# Reshaping a nanobody against a protein adenylyltransferase

The surface covered by this nanobody consisted of two helices of a protein adenylyltransferase and the loops flanking one of them. It offered an aromatic, proline-rich loop at one end, a stretch of glycines and hydrophobic side chains in the middle, and a polar, partly acidic rim.

Target sequence: MSRDIAQVVREKREEILRISASHGAHNGRVFGSVARGEAGPDSDVDFLVDMGPEHSPWFPGGLLMDLQDLLGCQVDILTEDALHWYIRDRVLEEAVPL

Starting nanobody sequence: QVQLVETGGGLVQPGGSLRLSCTASGFTISDYYMHWVRQAPGKGLEWLSSISKNRGLTSYADSVKGRFTISRDNAKNTLYLQMNSLQPDDTAVYFCARWGSYYDGEYDYYWGQGTQVTVSS

Modelled complex:
Amino acid sequence: MSRDIAQVVREKREEILRISASHGAHNGRVFGSVARGEAGPDSDVDFLVDMGPEHSPWFPGGLLMDLQDLLGCQVDILTEDALHWYIRDRVLEEAVPL
Amino acid sequence: QVQLVETGGGLVQPGGSLRLSCTASGFTISDYYMHWVRQAPGKGLEWLSSISKNRGLTSYADSVKGRFTISRDNAKNTLYLQMNSLQPDDTAVYFCARWGSYYDGEYDYYWGQGTQVTVSS
């Protein structure tokens, strides 16, 4: 029996967005294997977010921990300004809104 | 009373290693997210690593991934940061921090007084 992490992300979409907003993040998008439909049961979930002007000094650590607890798997969080120029176009093209 | 006490800092040459400890009292560390952050001279706080509650899932900033390892010993109520391949840019005061989850209301976080790490030839 395999866990479908893409399905879990979809089912918990509203909660992911609320948690993100509580950390000052918005415009949440998924990229990587989940966005490409290639996620396996042990895949990470990669989120791309935009940050508002107010956020904690522990960002993204607190958001990472909340989402990892919610989803039960490893999570990565990136912002557009943190994307390396070499991969930026690929990530933005594949990213799918929550 | 919640207290966090960092130890293990010091002077080390480039390429060296240190292990930082953070001893907690007044709470059980496995009940909270735990974090390491640092502040280099004249700069703001930089998040480095976090470890989740009971499951022990970890995350790292890109700047330290592969060189630093967060861990904890629940029996000793102590958080660790193993730092390898240290470079001069790692010079900073290092703090451990406790932060509640989203469901805990997110209004309270605690940190220690920090421990100085200096990487210099």

Every structure and binding outcome here was computed rather than measured. Residues are numbered sequentially along each chain, without an antibody numbering scheme.

In the starting model, binder V37, W47, W99, Y109 and W111 gathered around target W58. CDR1 lay over target M65, D66 and D69, CDR2 reached Q68 and Q74, and CDR3 extended to E15, I19 and S22 on the other helix. Each design was made from and compared with the template, meaning the best design up to that point.

## 1. S52E, W99F and Y103S

Binder S52 grazed target M65 and D69, W99 lay against H23, W58 and G62, and Y103 hydrogen-bonded to E15. With S52E, W99F and Y103S, the design scored far below the starting template and could not be placed reliably. A glutamate near target D69 may have been repelled, although any of the mutations could have contributed.

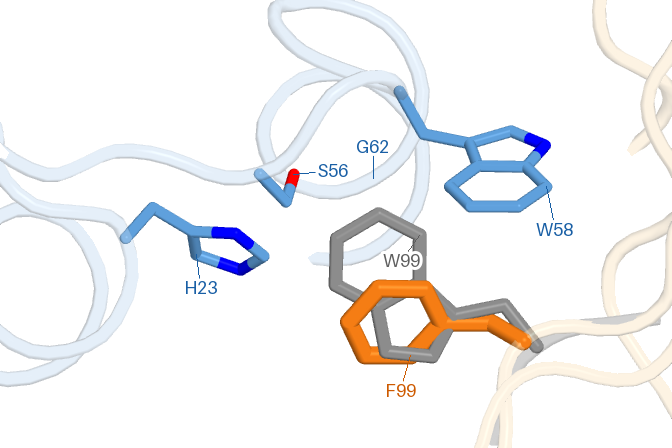
W99F laid onto the template's pose, with the old side chain gray, the new one orange and target H23, S56, W58 and G62 blue. Throughout, dashed lines are the polar contacts of just the one model drawn; some don't hold up in repeat predictions, and the text doesn't count them.

## 2. S52G, L57Y and T58K

S52G, L57Y and T58K all fell in CDR2, where S52 brushed target M65 and D69, L57 rested on Q68 and C73, and the backbone of T58 bonded to Q74. This design was predicted to bind more tightly and became the template.

Binder Y57 spread across target Q68, G72, C73 and Q74 and hydrogen-bonded to the backbone of G72 and C73. Binder K58 kept the backbone bond, and G52 only skimmed target M65. A ring with a hydroxyl plausibly suited this exposed loop backbone, but its contribution was not isolated.

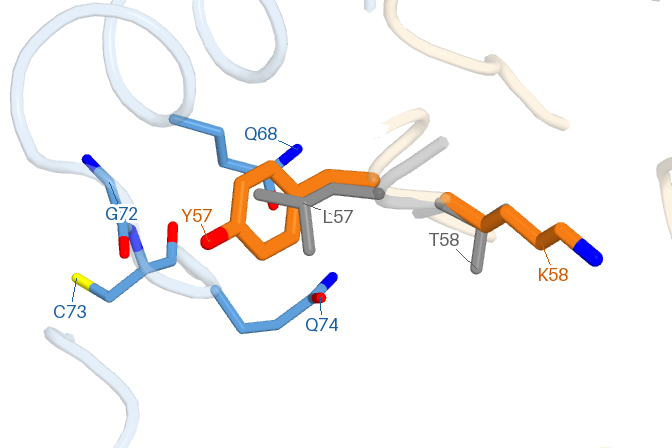
L57Y and T58K beside target Q68, G72, C73 and Q74.

## 3. W99D

W99D put a small acid in CDR3 where an indole had touched target H23, S56, W58 and G62. The mutation was predicted to improve binding and was carried forward.

Binder D99 stayed against target W58 and hydrogen-bonded to it, presumably at the indole NH. Binder H35 also gained a bond to W58, while binder S50 and W111 reached target G61 and P57, respectively. In exchange, binder Y102 lost target D66, and Y33 lost its packing against D69. The smaller polar residue probably let W58 settle more snugly.

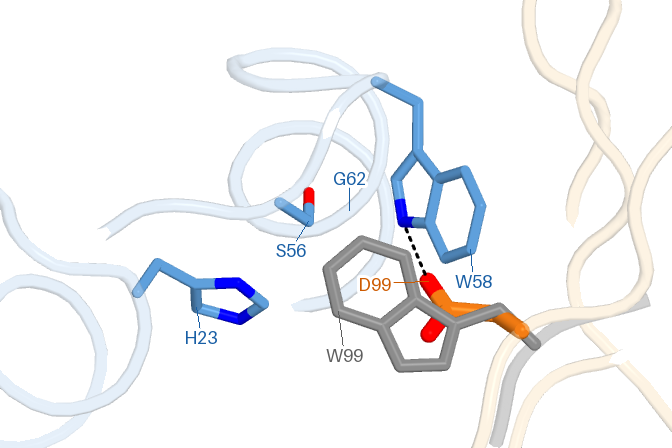
W99D with target H23, S56, W58 and G62.

## 4. Y33T, S50E and S59Y

Binder Y33 covered target M65 and bonded to D66 and D69, S50 sat against G61 and M65, and S59 touched L64 and bonded to Q68. Combining Y33T, S50E and S59Y gave a design that greatly underperformed in silico, with no dependable pose. Glutamate may have been too long and charged for position 50, though lost hydrogen bonds could also have mattered.

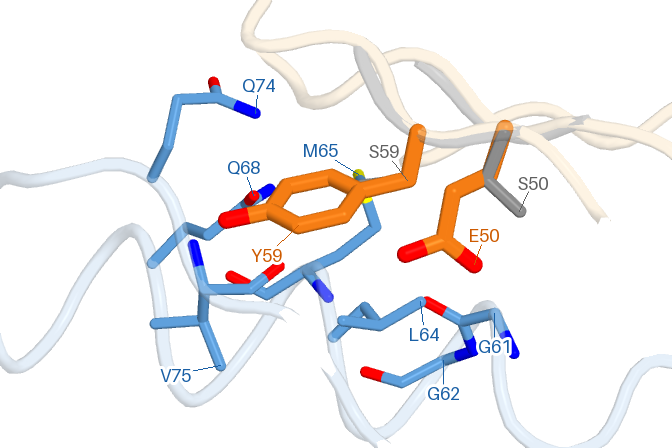
S59Y and S50E laid onto the template's pose, near target G61, L64, M65 and Q68.

## 5. Y33I, S50D and Y103T

Y33I and S50D altered two binder residues touching target M65, and Y103T altered one that now lacked a steady partner. The design scored far below the template, and its placement was uncertain. Isoleucine could not bond to the target's acids, and aspartate was probably costly to bury against G61 and M65.

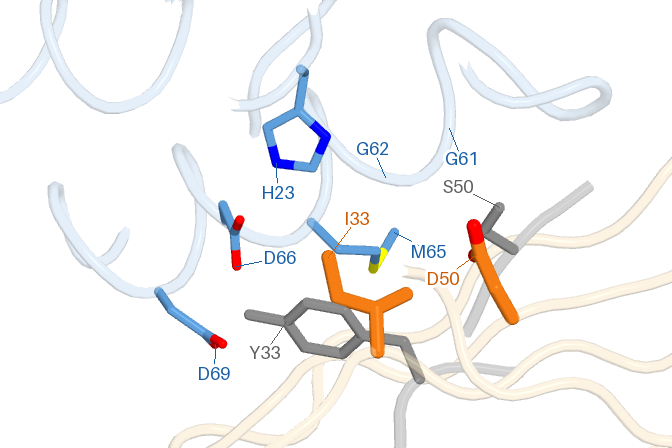
Y33I and S50D near target G61, M65, D66 and D69.

## 6. Y33N, Y102P and Y103E

Y33N changed the binder's partner for target M65, D66 and D69. It came with Y102P and Y103E in CDR3, where Y102 only brushed target S22 and Y103 held no lasting contact. The design scored about level with the template, which was retained.

Binder N33 kept target M65 and the bond to D66, neither new CDR3 residue engaged, and binder H35 lost G61. The bond to target D69 therefore seemed dispensable in this combination.

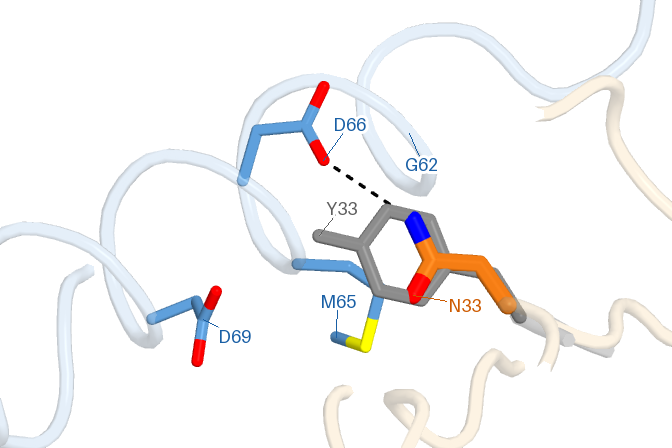
Y33N with target G62, M65, D66 and D69.

## 7. Y33F, S50Y and Y102F

Y33F removed the hydroxyl facing target D66 and D69, S50Y enlarged the side chain against G61 and M65, and Y102F altered the ring near S22. Together they were expected to reduce affinity sharply, and no convincing complex emerged. Crowding at binder position 50 was a reasonable suspect, since serine already reached the helix.

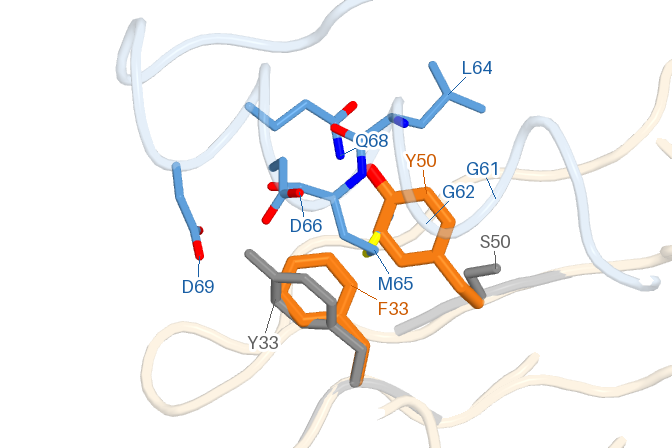
Y33F and S50Y laid onto the template's pose, facing target G61, M65, D66 and D69.

## 8. H35W, Y107L and Y109M

Binder H35 bonded to target W58 and touched G61, Y109 also leaned on W58, and Y107 had no regular partner. The design carrying H35W, Y107L and Y109M scored far below the template and found no settled orientation. Changing two walls of the pocket around target W58 probably spoiled its fit.

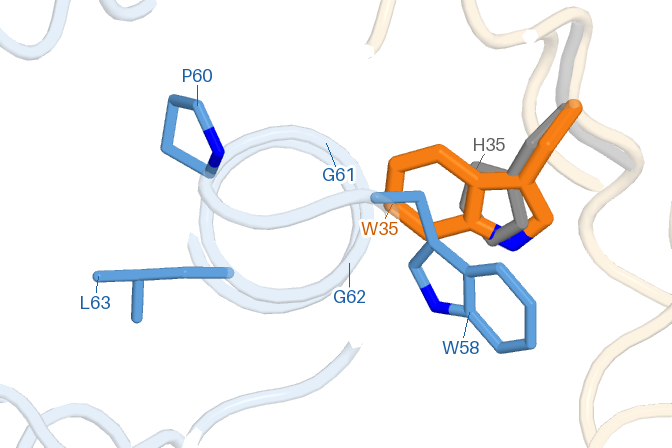
H35W laid onto the template's pose, beside target W58, P60, G61 and G62.

## 9. D99L

D99L exchanged the aspartate bonded to target W58 for a nonpolar residue of similar shape. The design was predicted to bind more weakly.

Leucine still touched W58, but the hydrogen bonds from binder positions 99 and 35 disappeared, and H35 and S50 lost target G61. Renewed bonds from CDR3 to target D66 and E15 did not compensate. This suggested that aspartate's polarity mattered as well as its size.

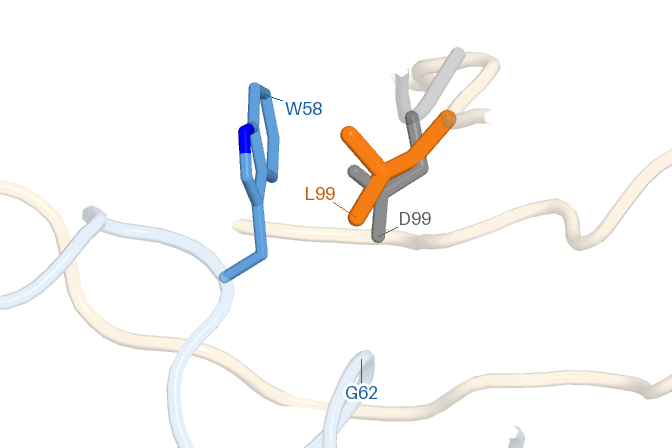
D99L next to target W58 and G62.

## 10. Y33N, K58T and D99W

Y33N, over target M65, D66 and D69, was joined by two reversions: K58T at the backbone link to Q74 and D99W at the bond to W58. The combination underperformed the template in silico by a wide margin.

Binder T58 kept its link, while N33 retained only target M65. Binder W99 contacted target W58, G61 and G62, and H35 lost both W58 and G61, as though the indole had displaced it.

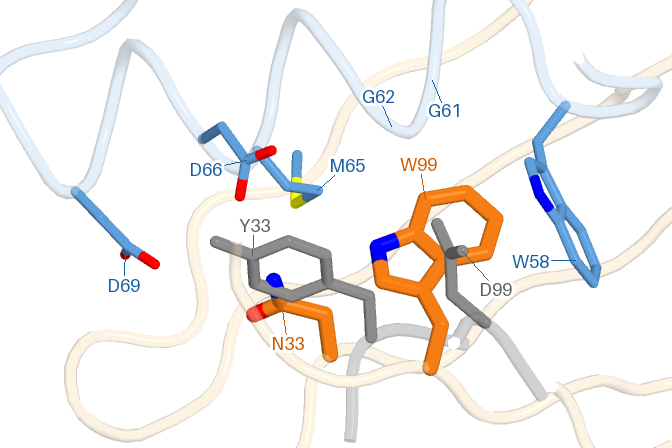
Y33N and D99W with target W58, G61, G62, M65 and D66.

## 11. Y103V

Y103V changed a CDR3 residue with no persistent target contact in the template. It was predicted to impair binding severely. Valine made no steady contact either, so the contacts did not explain the result, particularly as glutamate had been tolerated here in design 6.

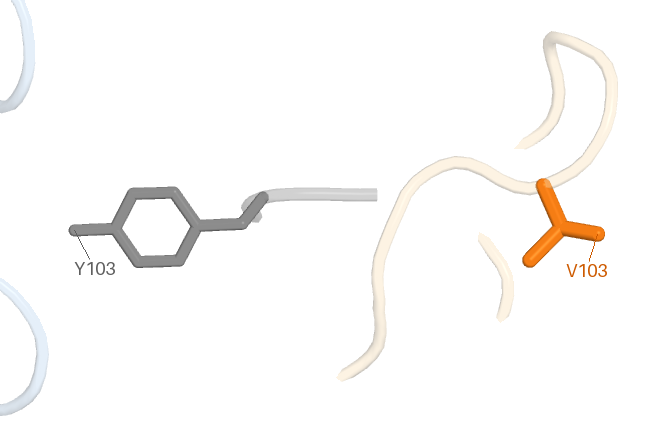
Y103V with the template laid onto the new pose and no target residue close enough to draw.

## 12. K58T, D99F and Y103S

Binder K58 held target Q74 through its backbone, D99 bonded to W58, and Y103 was unengaged. After K58T, D99F and Y103S, the design scored far below the template.

Binder T58 preserved the backbone bond and S103 remained free. Binder F99 touched target W58 and G62 without a hydrogen bond, and H35 lost W58, although Y102 regained D66. As in design 10, an aromatic residue at position 99 may have disturbed the pocket.

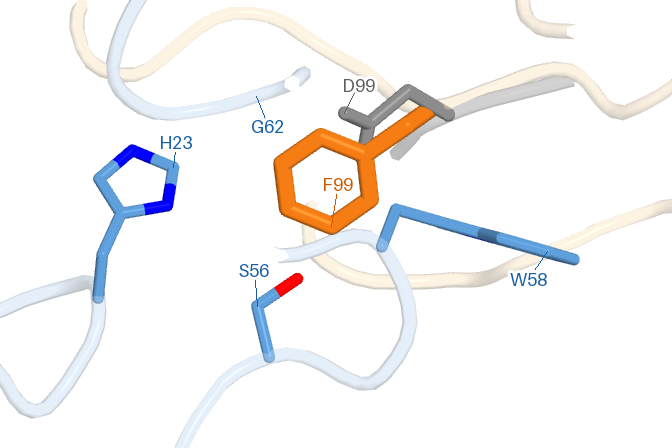
D99F among target H23, S56, W58 and G62.

## 13. Y57L, Y102L and Y103K

Y57L removed the tyrosine bonded to the backbone of target G72 and C73, while Y102L and Y103K replaced rings with little or no contact. Predicted binding was much weaker, and the pose was unresolved. Losing the loop bonds may have hurt, but the starting nanobody had docked with L57, so the CDR3 mutations could well have contributed.

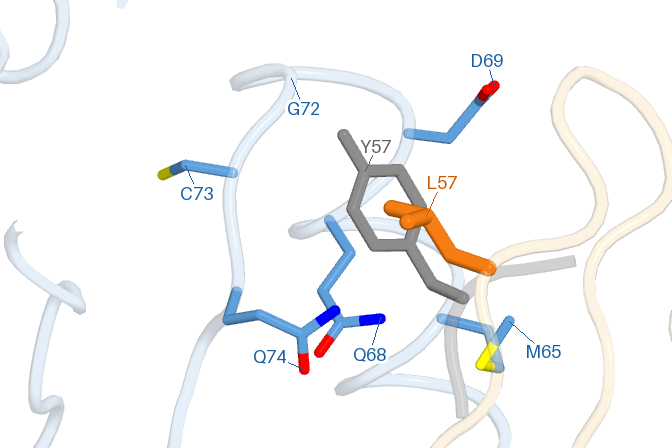
Y57L near target Q68, G72, C73 and Q74.

## 14. S50D, D99I and Y102W

Binder S50 contacted target G61 and M65, D99 bonded to W58, and Y102 grazed S22. S50D, D99I and Y102W together were expected to reduce affinity greatly, and gave no trustworthy pose. A likely burden was burying a charge against the helix while removing a polar partner of target W58.

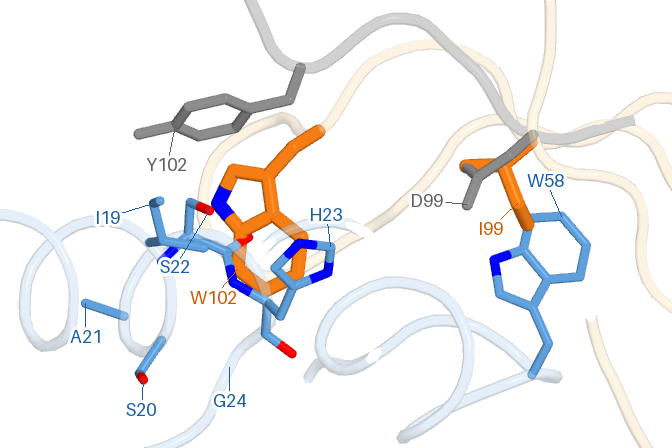
D99I and Y102W laid onto the template's pose, near target I19, S22, H23 and W58.

## 15. G56K

G56K added a long, basic side chain at a CDR2 glycine with no stable target contact. The design outperformed the template in silico and replaced it.

Binder K56 found no steady partner, but in CDR3 the backbone of Y102 now bonded to target D66, and Y103 bonded to E15. Attraction to the acidic rim around target D69, or a shift in CDR2 conformation, might have helped; the contacts did not establish how.

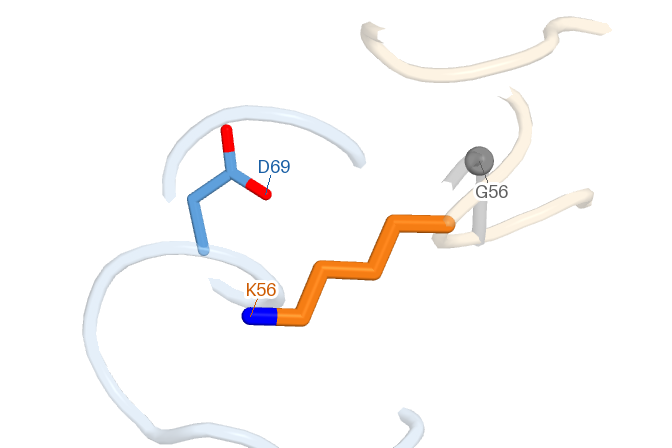
G56K with target D69.

## 16. Y33N, K58I and Y103E

Here binder Y33 bonded to target D66 and D69, the K58 backbone to Q74, and Y103 to E15. With Y33N, K58I and Y103E, the design scored far below the new template.

Binder N33 kept target M65 and D66, but I58 only skimmed M65 and Q74, and the CDR3 bonds to E15 and D66 vanished. Because Y33N and Y103E had been tolerated in design 6, K58I was a suspect, although Y103 now had a bond to lose.

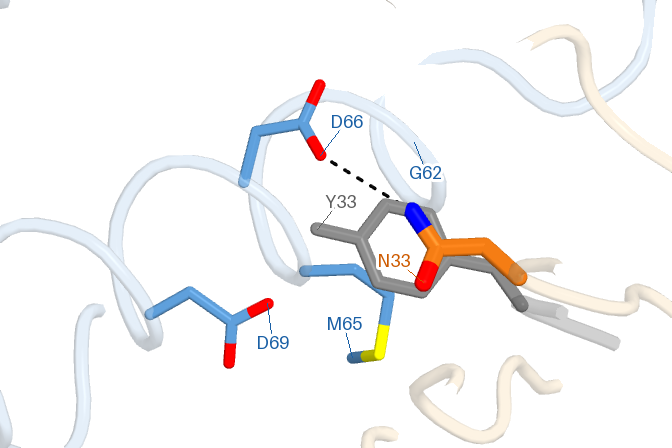
Y33N facing target G62, M65, D66 and D69.

## 17. G52L, K58E and S101D

Binder G52 and S101 lightly touched target M65 and D66, respectively, and K58 linked to Q74. G52L, K58E and S101D were predicted to impair binding heavily, leaving the complex poorly defined. Extra negative charge near an acidic surface was one plausible cause, and bulk at position 52 another.

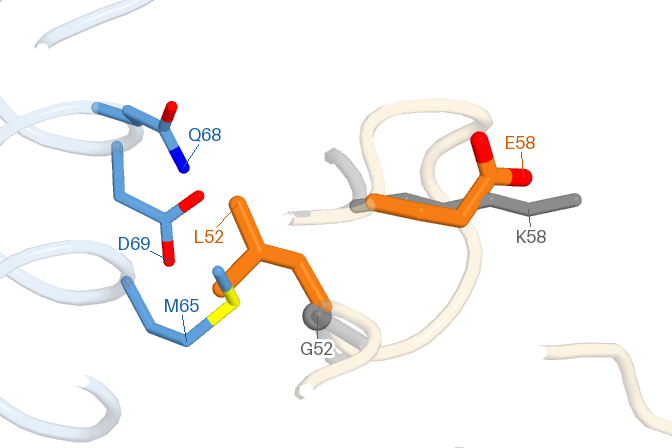
G52L and K58E laid onto the template's pose, near target M65, Q68 and D69.

## 18. H35S

H35S shortened the CDR1 residue nestled against target W58 and G61. This single mutation scored far below the template and yielded no reliable binding mode. Serine probably left a gap beside W58. Together with the less clear-cut tryptophan result in design 8, this suggested a site fitted to histidine.

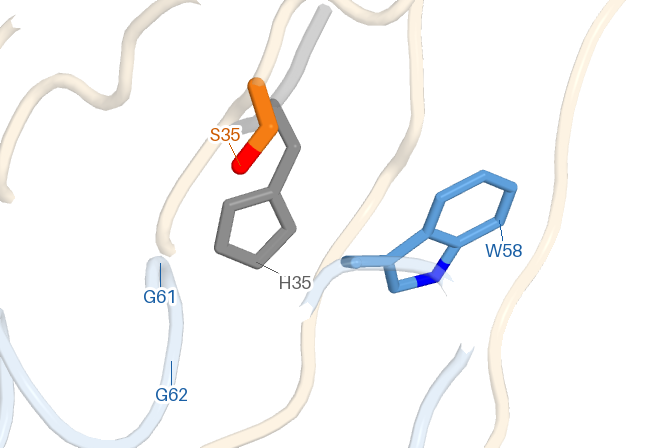
H35S beside target W58, G61 and G62.

## 19. Y102F

Y102F removed the hydroxyl from a binder residue that now rested on target I19 and S22 and bonded through its backbone to D66. The design was predicted to bind more weakly.

Binder F102 held no steady contact, and neighbouring Y103 lost target E15. The hydroxyl may have helped position CDR3, a role less evident in the earlier template, where Y102 was hardly engaged and proline was tolerated.

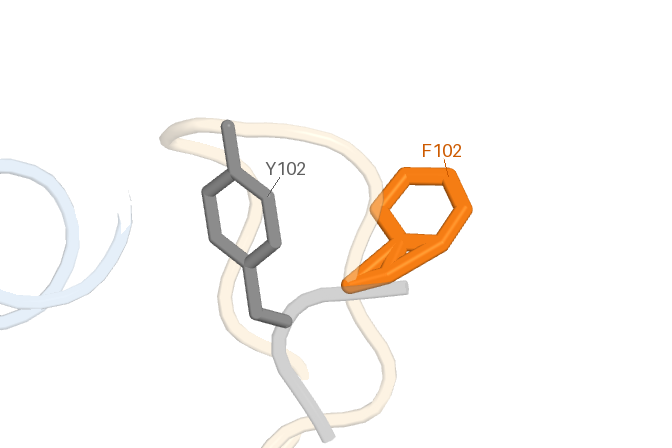
Y102F with the template laid onto the new pose and no target residue near enough to draw.

## The final design and what the target wants

Design 15 was the best overall, carrying S52G, G56K, L57Y, T58K and W99D. It scored far above the starting nanobody, and its interface was predicted with confidence.

Final sequence: QVQLVETGGGLVQPGGSLRLSCTASGFTISDYYMHWVRQAPGKGLEWLSSIGKNRKYKSYADSVKGRFTISRDNAKNTLYLQMNSLQPDDTAVYFCARDGSYYDGEYDYYWGQGTQVTVSS

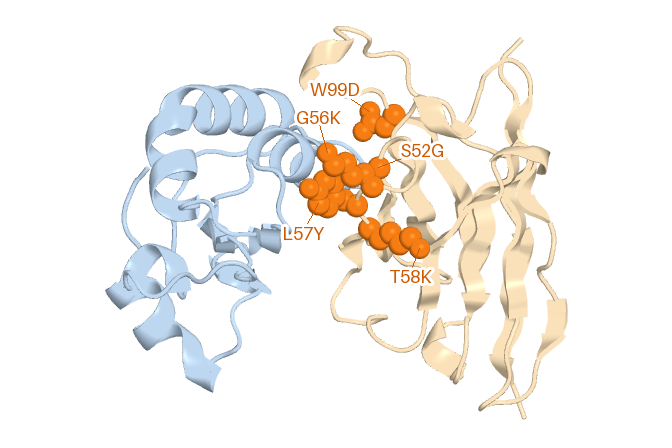
The final complex, with the target pale blue, the binder pale orange and side chains that differ from the start as orange spheres.

The predictions favored a close-fitting pocket for target W58, lined by binder H35, V37, W47, A97, Y109 and W111 and completed by a small hydrogen-bond acceptor, D99. Single mutations supported histidine over serine at 35, and aspartate over tryptophan or leucine at 99.

Along the target's central helix, they favored binder Y33 as a partner for M65 and D66, a small S50 against G61, and S59 bonded to Q68. At the target's G72 to Q74 loop, the preferred combination was binder Y57 and K58 with G52, helped by lysine at 56. Tyrosines at binder positions 102 and 103 were best kept, reaching target I19, S22 and E15.

The predictions argued against hydrophobic residues at binder position 99, acidic or bulky ones at 50 and 52, and added negative charge facing the acidic rim. The last two cautions were less certain, because they came only from designs with several mutations.